The target is an ATP-dependent DNA helicase from Asteroideae, or possibly one domain of it.

Target sequence: MFGQQLRDVFVTILMFCDVSRSLKLCEENWEFLSEDILHKKRKMFDYPNLELTDEQLQNYCLVEIQELLNRYERSLQDFQDLPLPDPMLLTNMDNRLIREALDYDMKKSKIEHQELHSLLNPEQRLIYEEVIEPVNGKKGNFYFVYGPGGTGKTFLYNTIISWLRSERKIMLNCRRIFRRENGT

Starting minibinder sequence: SEEDEEEIERRVERLRAIFEKLAAGERISKEELEALLQAPARDPDGRAREAAAKALGGMSDEQVEQLSAMLASQFKGYSEEEIDRAIARL

Folding the sequences together gives this model.
């Protein structure tokens, strides 16, 4: 991805070469500077259908540049003509992206569950129904902790997990991202 | 030593030549890009220089040309005073 490499070079030049027209650099090259950001956000939220406007991309790009500058104890504020990322816009965007990613995960898990459930053999189906029956009787609450057999690779285990994710009873992938952003 | 001071002066002259090319809108070579990115003296751990070298080393020939064009566009029309300030910060 050229965008990450370009941002590293841009930050070096910005810090050390006294660029008098740093706004021009952003305006003329923002597409290249932000080239990988949509892909990074889709991966971060596990949401391949995520879309971003040009304004949203520019703001996330500015955050990436700010983070690079911070590694060297500098800030976008040190550069008089550069815009600052809008913290309210970014917070609202992150909250929206989290909700959309959770909705996508729920729908994907529902499809995956339907597929895996249809492939259960009779013995697996009996176990599945014994495990799930107590959970479904307590809608909206999940109290049963299913102890793993050590690997978590069993077809039955994945079928159960896909159901639990489709009903928003567990959020394994998004929980880490959600906690980092909401723990403040 | 006095030989070290002469080497520093040669580096400054090379950097000025690079900035003069960029100010004229001319593209620079990969070697000139490397010299520019390795110039910062205020990088005490070498962290910024190392990151820049890794980034440049991971670029294809087409990406290096695109970076060179970007820099030429950025610095095009710089005055001698602007070039002097840029070099002084290094």
């Amino acid at each position: 991805m050229f965008g990450q490499q370009l941002r590293d070079v841009f930050v070096t030049i910005l810090m050390f070469c006294d660029v008098s027209r740093s706004l021009k650099l952003c305006e003329e090259n923002w597409e290249f500077l932000s080239e990988d950001i949509l892909h990074k956000k889709r991966k971060m939220f596990d949401y391949p259908n995520l879309e971003l406007t040009d304004e949203q991309l520019q703001n996330y790009c500015l955050v990436e540049i700010q983070e690079l500058l911070n590694r060297y104890e500098r800030s976008l504020q040190d550069f008089q003509d550069l815009p600052l990322p809008d913290p309210m816009l970014l917070t609202n965007m992150d909250n929206r992206l989290i909700r959309e990613a959770l909705d996508y995960d729920m729908k994907k898990s529902k499809i995956e569950h339907q597929e895996l459930h249809s492939l259960l053999n009779p013995e697996q189906r009996l176990i599945y129904e014994e495990v799930i029956e107590p959970v479904n009787g307590k809608k909206g609450n999940f109290y049963f902790v299913y102890g793993p057999g050590g690997t978590g690779k069993t077809f039955l285990y994945n079928t159960i997990i896909s159901w639990l994710r489709s009903e928003r009873k567990i959020m394994l992938n998004c929980r880490r991202i959600f906690r980092r952003e909401n723990g403040t | 030593s006095e030989e070290d001071e002469e080497e520093i002066e040669r580096r400054v002259e090379r950097l000025r030549a690079i900035f003069e090319k960029l100010a004229a809108g001319e593209r620079i070579s990969k070697e000139e890009l490397e010299a520019l990115l390795q110039a910062p003296a205020r990088d005490p751990d070498g962290r910024a220089r190392e990151a820049a070298a890794k980034a440049l080393g991971g670029m294809s020939d087409e990406q290096v040309e695109q970076l060179s064009a970007m820099l030429a566009s950025q610095f095009k029309g710089y005055s001698e005073e602007e070039i002097d300030r840029a070099i002084a910060r290094l």

All structures and effects on binding described here are computed predictions, not measurements.

## Trial 1: Q66K+L71Q

Both mutations fall in the binder's helix 4, where Q66 rests against target F2 and F32, and L71 against target I13. After Q66K+L71Q, the binder is predicted to bind far more loosely, and the starting design remains the incumbent. No reliable pose emerges. Placing a charge and a polar amide against hydrophobic side chains is plausibly costly, though the two effects cannot be separated.

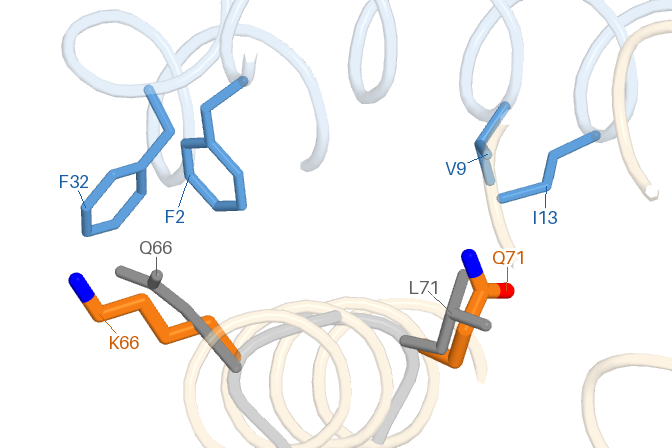
Q66K+L71Q near target F2, V9, I13 and F32, with old side chains gray, new ones orange and target residues blue. In every panel, a dashed line is a polar contact in that particular model; the text goes by what most predictions agree on, which may be fewer bonds.

## Trial 2: R85Y

In the binder's helix 5, R85 forms a salt bridge with target D18. R85Y is expected to make a much worse binder and is dropped. The variant cannot be placed with confidence. Tyrosine has no positive charge to offer the aspartate, and its rigid ring may fit poorly where a flexible chain lay.

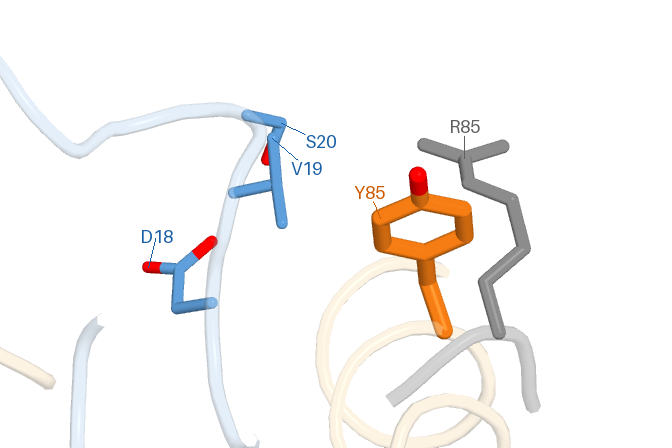
R85Y beside target D18, V19 and S20.

## Trial 3: F19M

F19, in the binder's helix 1, only grazes target C17. For the binder carrying F19M, association is predicted to be disfavored relative to the incumbent, which stays. The binding geometry becomes uncertain. So faint a contact hardly explains the loss, but the ring may also support the binder's own fold.

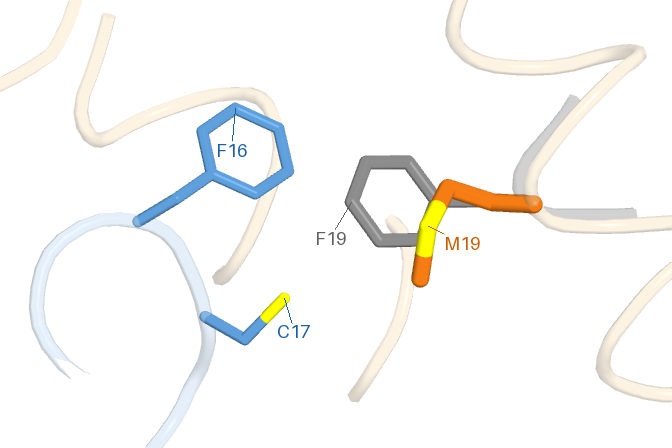
F19M with target F16 and C17.

## Trial 4: F75V

The binder's F75, in helix 4, lies just within reach of target I13 and V19. With F75V, the modelled interaction is severely undermined, and the mutation is discarded. No dependable complex is obtained. Valine is smaller and less suited to a helix, so the ring may fill space that matters more than its light contacts suggest.

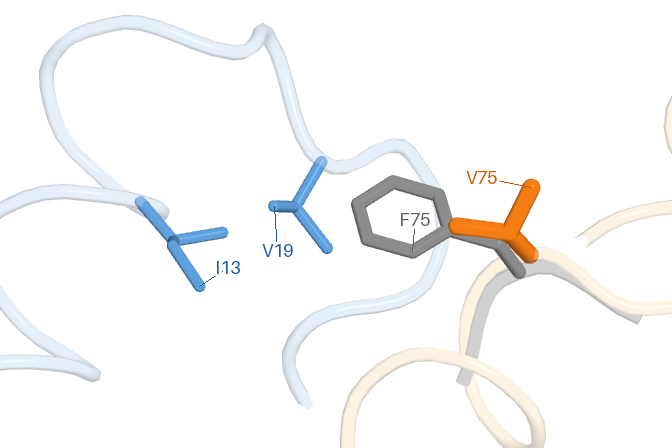
F75V, laid onto the earlier design's pose, with target I13 and V19.

## Trial 5: A55Q

A55, in the binder's helix 3, sits against target Q5. Compared with the incumbent, A55Q is predicted to give a poorer binder and is not kept. Its placement on the target is unclear. Alanine lets helices approach closely, and a longer side chain may hold them apart.

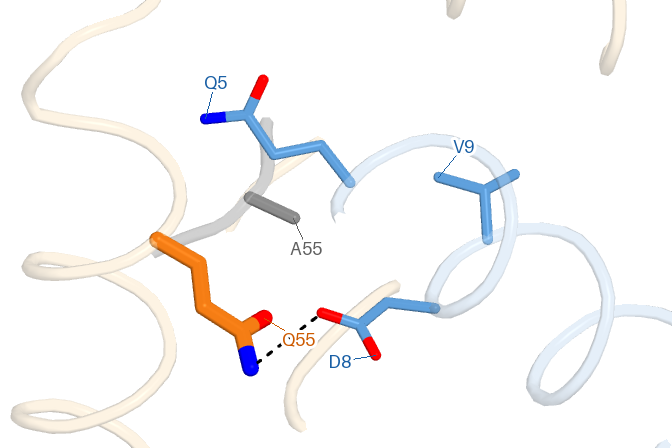
A55Q facing target Q5, D8 and V9.

## Trial 6: E82Q

The binder's E82, in helix 5, hydrogen-bonds to target S20 and forms a salt bridge with target R21. After E82Q, the binder is expected to bind more loosely, so the incumbent stands. There is no trustworthy pose to inspect. Glutamine keeps the length of glutamate and can still hydrogen-bond, which points to the missing negative charge as the likely cost.

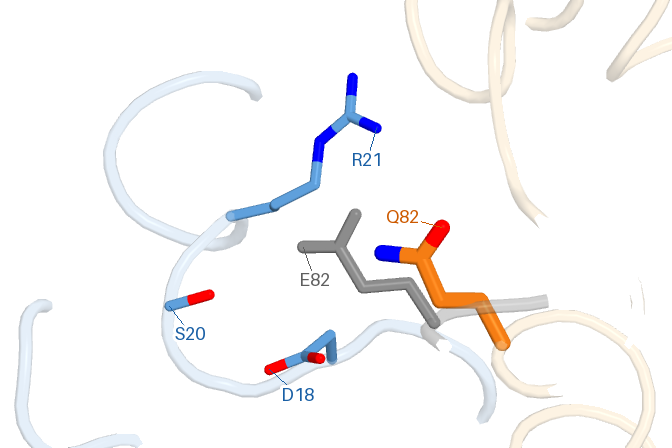
E82Q near target D18, S20 and R21.

## Trial 7: M59L+Q66E

The binder's M59, in the loop between helices 3 and 4, contacts target F2 and Q5, while its Q66 meets target F2 and F32. M59L+Q66E is modelled as a far worse binder, and neither mutation is retained. The complex is not confidently defined. A carboxylate is a poor partner for phenylalanine rings, and branched leucine may not follow methionine's path, but either could be responsible.

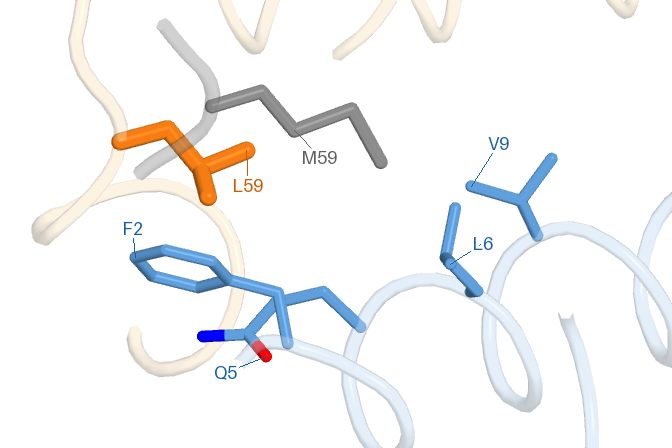
M59L among target F2, Q5, L6 and V9.

## Trial 8: Q63Y

Q63, in the binder's helix 4, leans on target F2. With Q63Y, predicted association is less favorable than for the incumbent, and glutamine stays. No convincing binding mode appears. Pairing aromatic rings can be productive, but here tyrosine may be too bulky or wrongly angled.

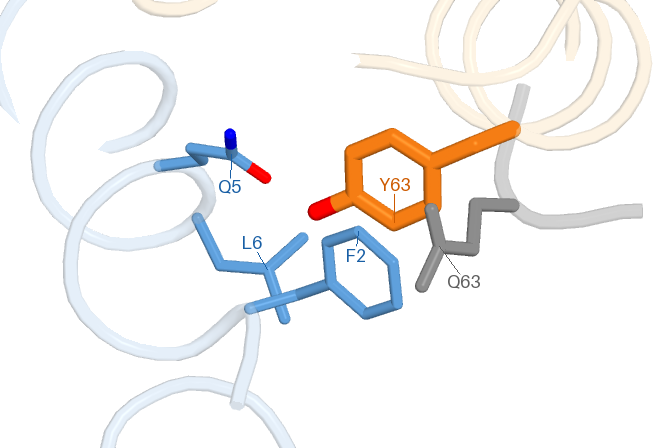
Q63Y next to target F2, Q5 and L6.

## Trial 9: L71Y+F75H

These binder residues are a turn apart on helix 4, with L71 against target I13 and F75 brushing target I13 and V19. L71Y+F75H is expected to undermine the interaction badly and is set aside. The pose is again unresolved. Both mutations bring polar groups to a hydrophobic patch, and tyrosine adds bulk, although their individual contributions are unknown.

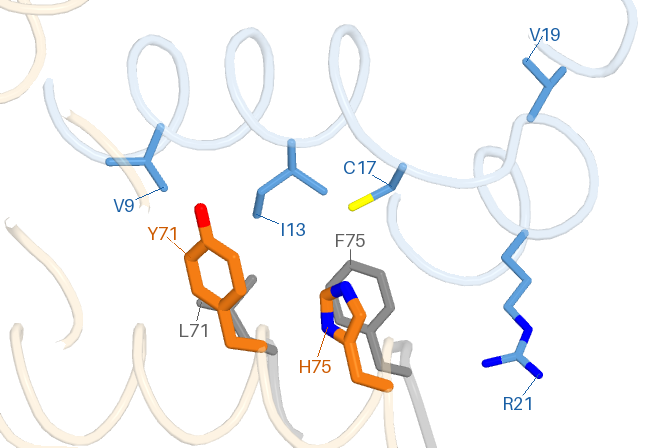
L71Y+F75H with target V9, I13, C17, V19 and R21.

## Trial 10: D4S+Q66I

D4, near the binder's N-terminus, has no lasting contact with the target, whereas Q66 adjoins target F2 and F32. Against the incumbent, D4S+Q66I is predicted to give a better binder, and it becomes the new incumbent.

S4 also makes no steady contact, and I66 keeps the same aromatic partners. Isoleucine offers them a wholly nonpolar surface, which would fit the poor showing of the pairs containing lysine or glutamate here. That makes Q66I the likelier contributor, but it is not tested without D4S.

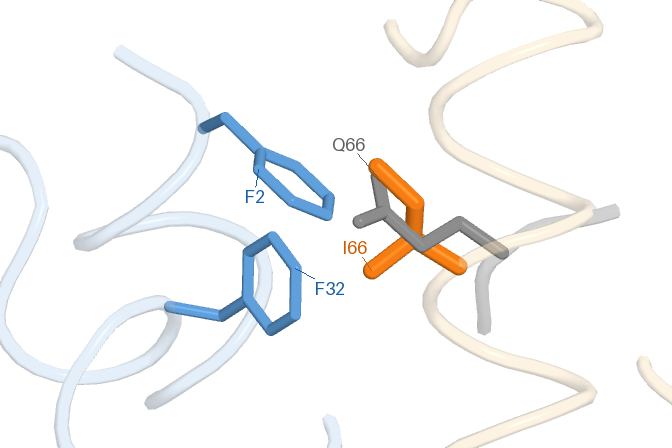
Q66I against target F2 and F32.

## Trial 11: R89Q

R89, in the binder's helix 5, lies against target D18 but also near the like charge of target R74. After R89Q, the binder is predicted to bind tighter, and the mutation is carried forward.

Q89 still contacts target D18, and removing the charge probably relieves repulsion. The interface adjusts elsewhere too: binder F19, M59 and M70 gain packing with target C17, V9 and L33, respectively. Binder L37 and P40 lose target V9 and F16, and binder R47 gives up its hydrogen bond to the backbone of target R71.

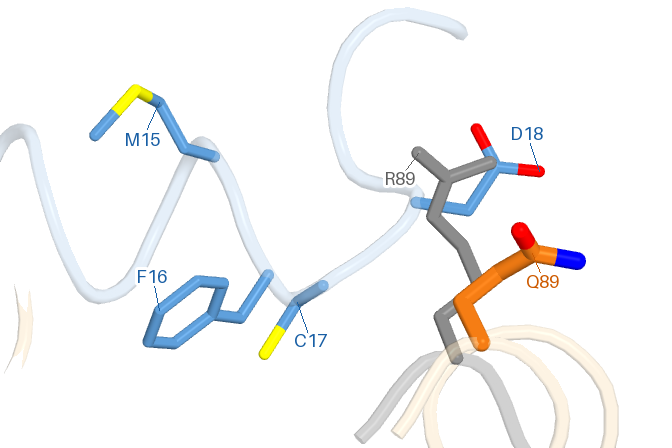
R89Q alongside target M15, F16, C17 and D18.

## Trial 12: I66F

The binder's I66 is nestled against target F2 and F32. I66F is expected to make a much worse binder, so isoleucine is retained.

F66 reaches the same rings, but other contacts shift. Binder L36 and L37 lose target I13, and binder F19 loses target C17, while L37 and P40 regain target V9 and F16. The larger side chain may push the binder into a less favorable seating, suggesting that this site selects for size as well as hydrophobicity.

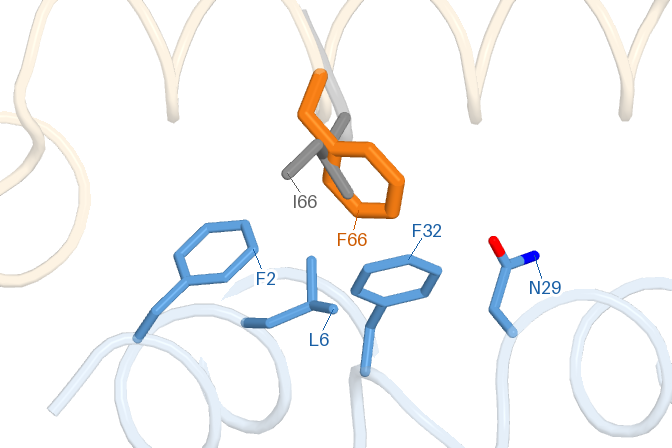
I66F with target F2, L6, N29 and F32.

## Trial 13: E82D

In the present incumbent, the binder's E82 no longer has a steady partner on the target. For the binder carrying E82D, association is predicted to be favored, and this variant takes over as incumbent.

D82 packs against target V19. Nearby, binder Q74 and Y78 gain hydrogen bonds to target D18, and binder F75 settles against that residue. Binder R42 and D43 lose target F16, and Q74 releases the backbone of target K24. Unlike the earlier glutamine, aspartate keeps the charge, and its shorter chain may let this target loop sit closer.

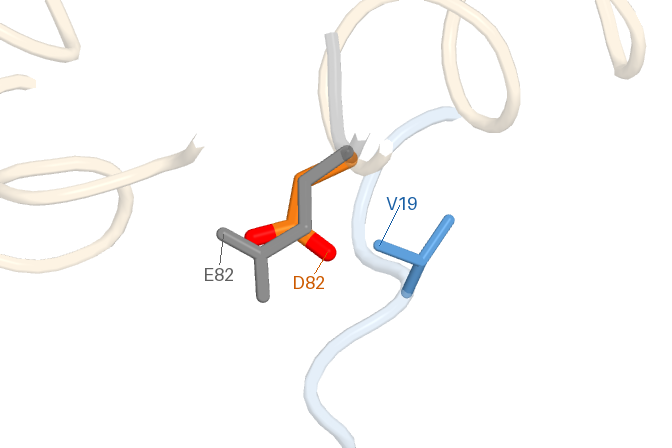
E82D near target V19, with the old binder laid onto the new pose.

## Trial 14: Q89W

The binder's Q89 now hydrogen-bonds to the backbone of target F16. With Q89W, the computed interaction is greatly weakened, and the incumbent is unchanged. No credible pose is found. Tryptophan is neutral like glutamine, but its large, rigid ring probably cannot fit here and preserve that bond.

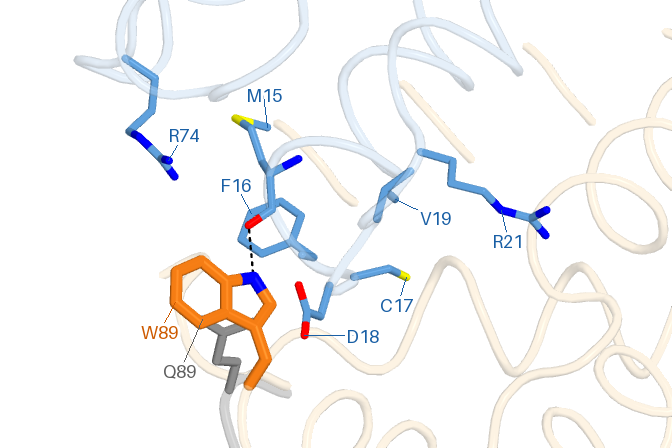
Q89W with target M15, F16, C17, D18, V19, R21 and R74.

## Trial 15: Q63K

Binder Q63 still rests on target F2. Relative to the incumbent, Q63K is predicted to give a far poorer binder and is rejected.

K63 keeps that contact, but binder L37 slips from target I13 to V9, and binder M59 and M70 lose target V9 and L33. New hydrogen bonds from binder G58 to target Q5 and from binder Q74 to the backbone of target L25 apparently do not compensate. Given the tyrosine result, this position may tolerate neither extra bulk nor positive charge.

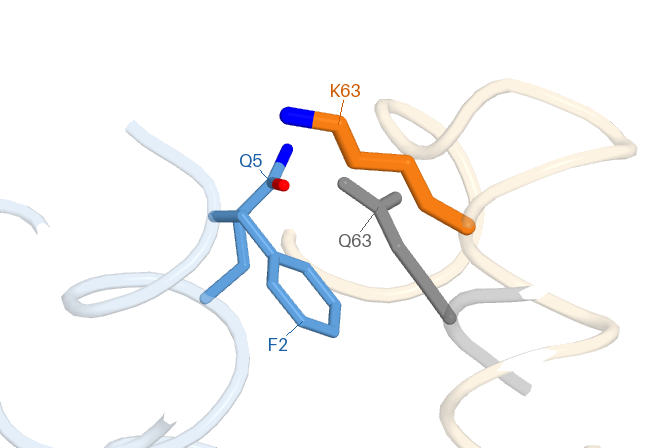
Q63K beside target F2 and Q5.

## Trial 16: A48E+Q74E

A48, in the binder's helix 3, touches target F16 and Y72. Q74, in its helix 4, packs against target L14 and L23 and hydrogen-bonds to target D18 and the backbone of target S22. After A48E+Q74E, the binder is predicted to bind more loosely, and both mutations are abandoned.

E48 keeps only target Y72, while E74 retains target L14 and bonds to the backbone of target K24. Binder Q74's link to D18 is gone, as are those of F75 and Y78, although binder D82 gains a salt bridge with target R21. Glutamate at 74 cannot donate a hydrogen bond and may repel D18, but the lost packing at 48 could matter too.

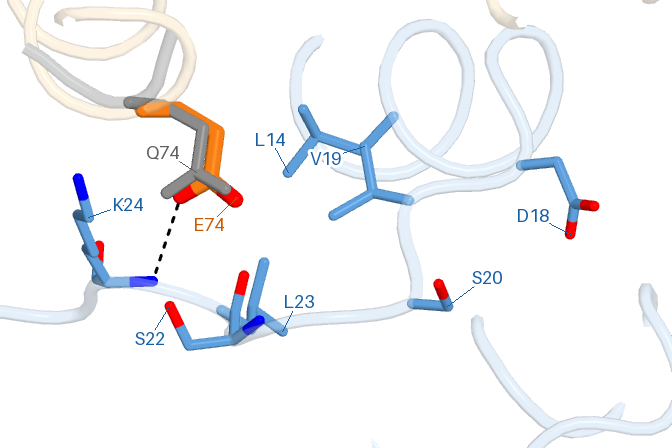
Q74E with target L14, D18, V19, S20, S22, L23 and K24.

## Trial 17: F75A

The binder's F75 now packs against target L14, C17 and D18. F75A is modelled as a far worse binder and is not adopted. Its position on the target is uncertain. Alanine suits a helix well, so the common thread with valine seems to be the loss of a large hydrophobic ring.

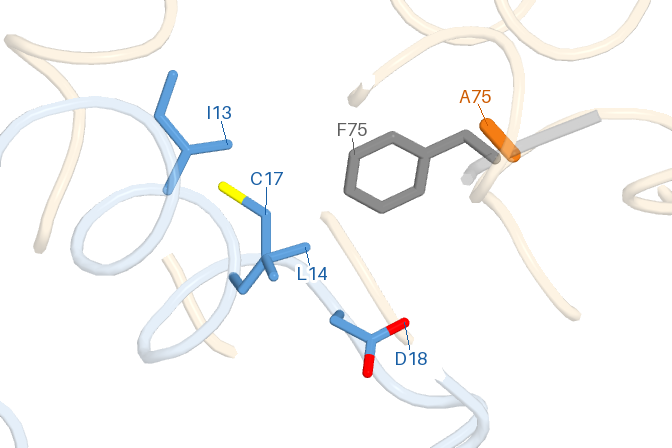
F75A, laid onto the earlier design's pose, with target I13, L14, C17 and D18.

## Trial 18: M70Y

M70, in the binder's helix 4, reaches among target L6, F10, N29 and L33. For the binder carrying M70Y, predicted association is strongly disfavored, and the incumbent holds. No well-defined complex results. Methionine can bend to fit an irregular pocket, where a rigid ring with a hydroxyl probably cannot.

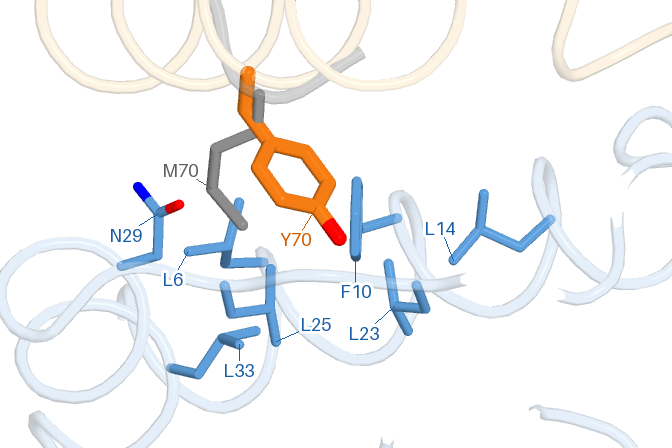
M70Y, laid onto the earlier design's pose, with target L6, F10, L14, L23, L25, N29 and L33.

## What the predictions favor

The best design overall is the one from trial 13, carrying D4S+Q66I+E82D+R89Q. It has a confidently modelled interface and is predicted to bind far better than the starting design.

Final sequence: SEESEEEIERRVERLRAIFEKLAAGERISKEELEALLQAPARDPDGRAREAAAKALGGMSDEQVEILSAMLASQFKGYSEEDIDRAIAQL

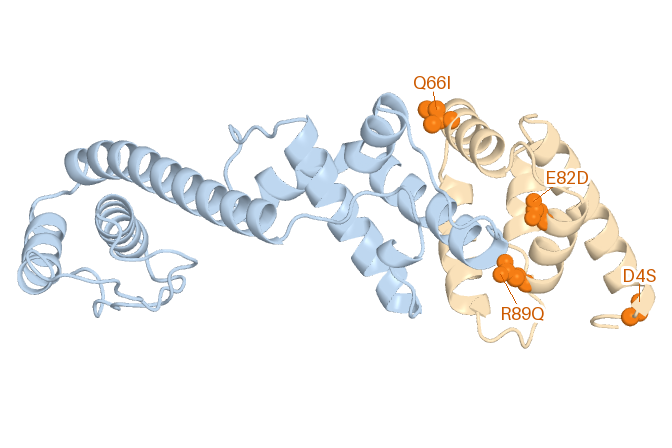
The final complex, with the target pale blue, the binder pale orange and the side chains that differ from the start as orange spheres.

The predictions favor well-fitted nonpolar side chains along the binder's helix 4. I66 meets target F2 and F32, flexible M70 fills the pocket around target L6, F10 and L33, L71 covers target F10 and I13, and F75 supplies a large ring against target L14 and C17. Small A55 and neutral Q63 are preferred to their tested replacements opposite target Q5 and F2.

Around the target's loop at D18 to S22, the models favor hydrogen bonding from binder Q74 and Y78, with a short acidic residue at 82. Binder R85, which ends up against target V19, is preferred to tyrosine. Position 89 does best with neutral glutamine, which reaches the backbone of target F16.

The predictions argue against new aromatic rings at binder positions 63, 66, 70, 85 and 89, against replacing F19 with methionine or shrinking F75, and against positive charge at 63 or 89. Charged residues at 48, 66 and 74 and polar ones at 71 and 75 also look unfavorable, though that evidence comes only from paired mutations.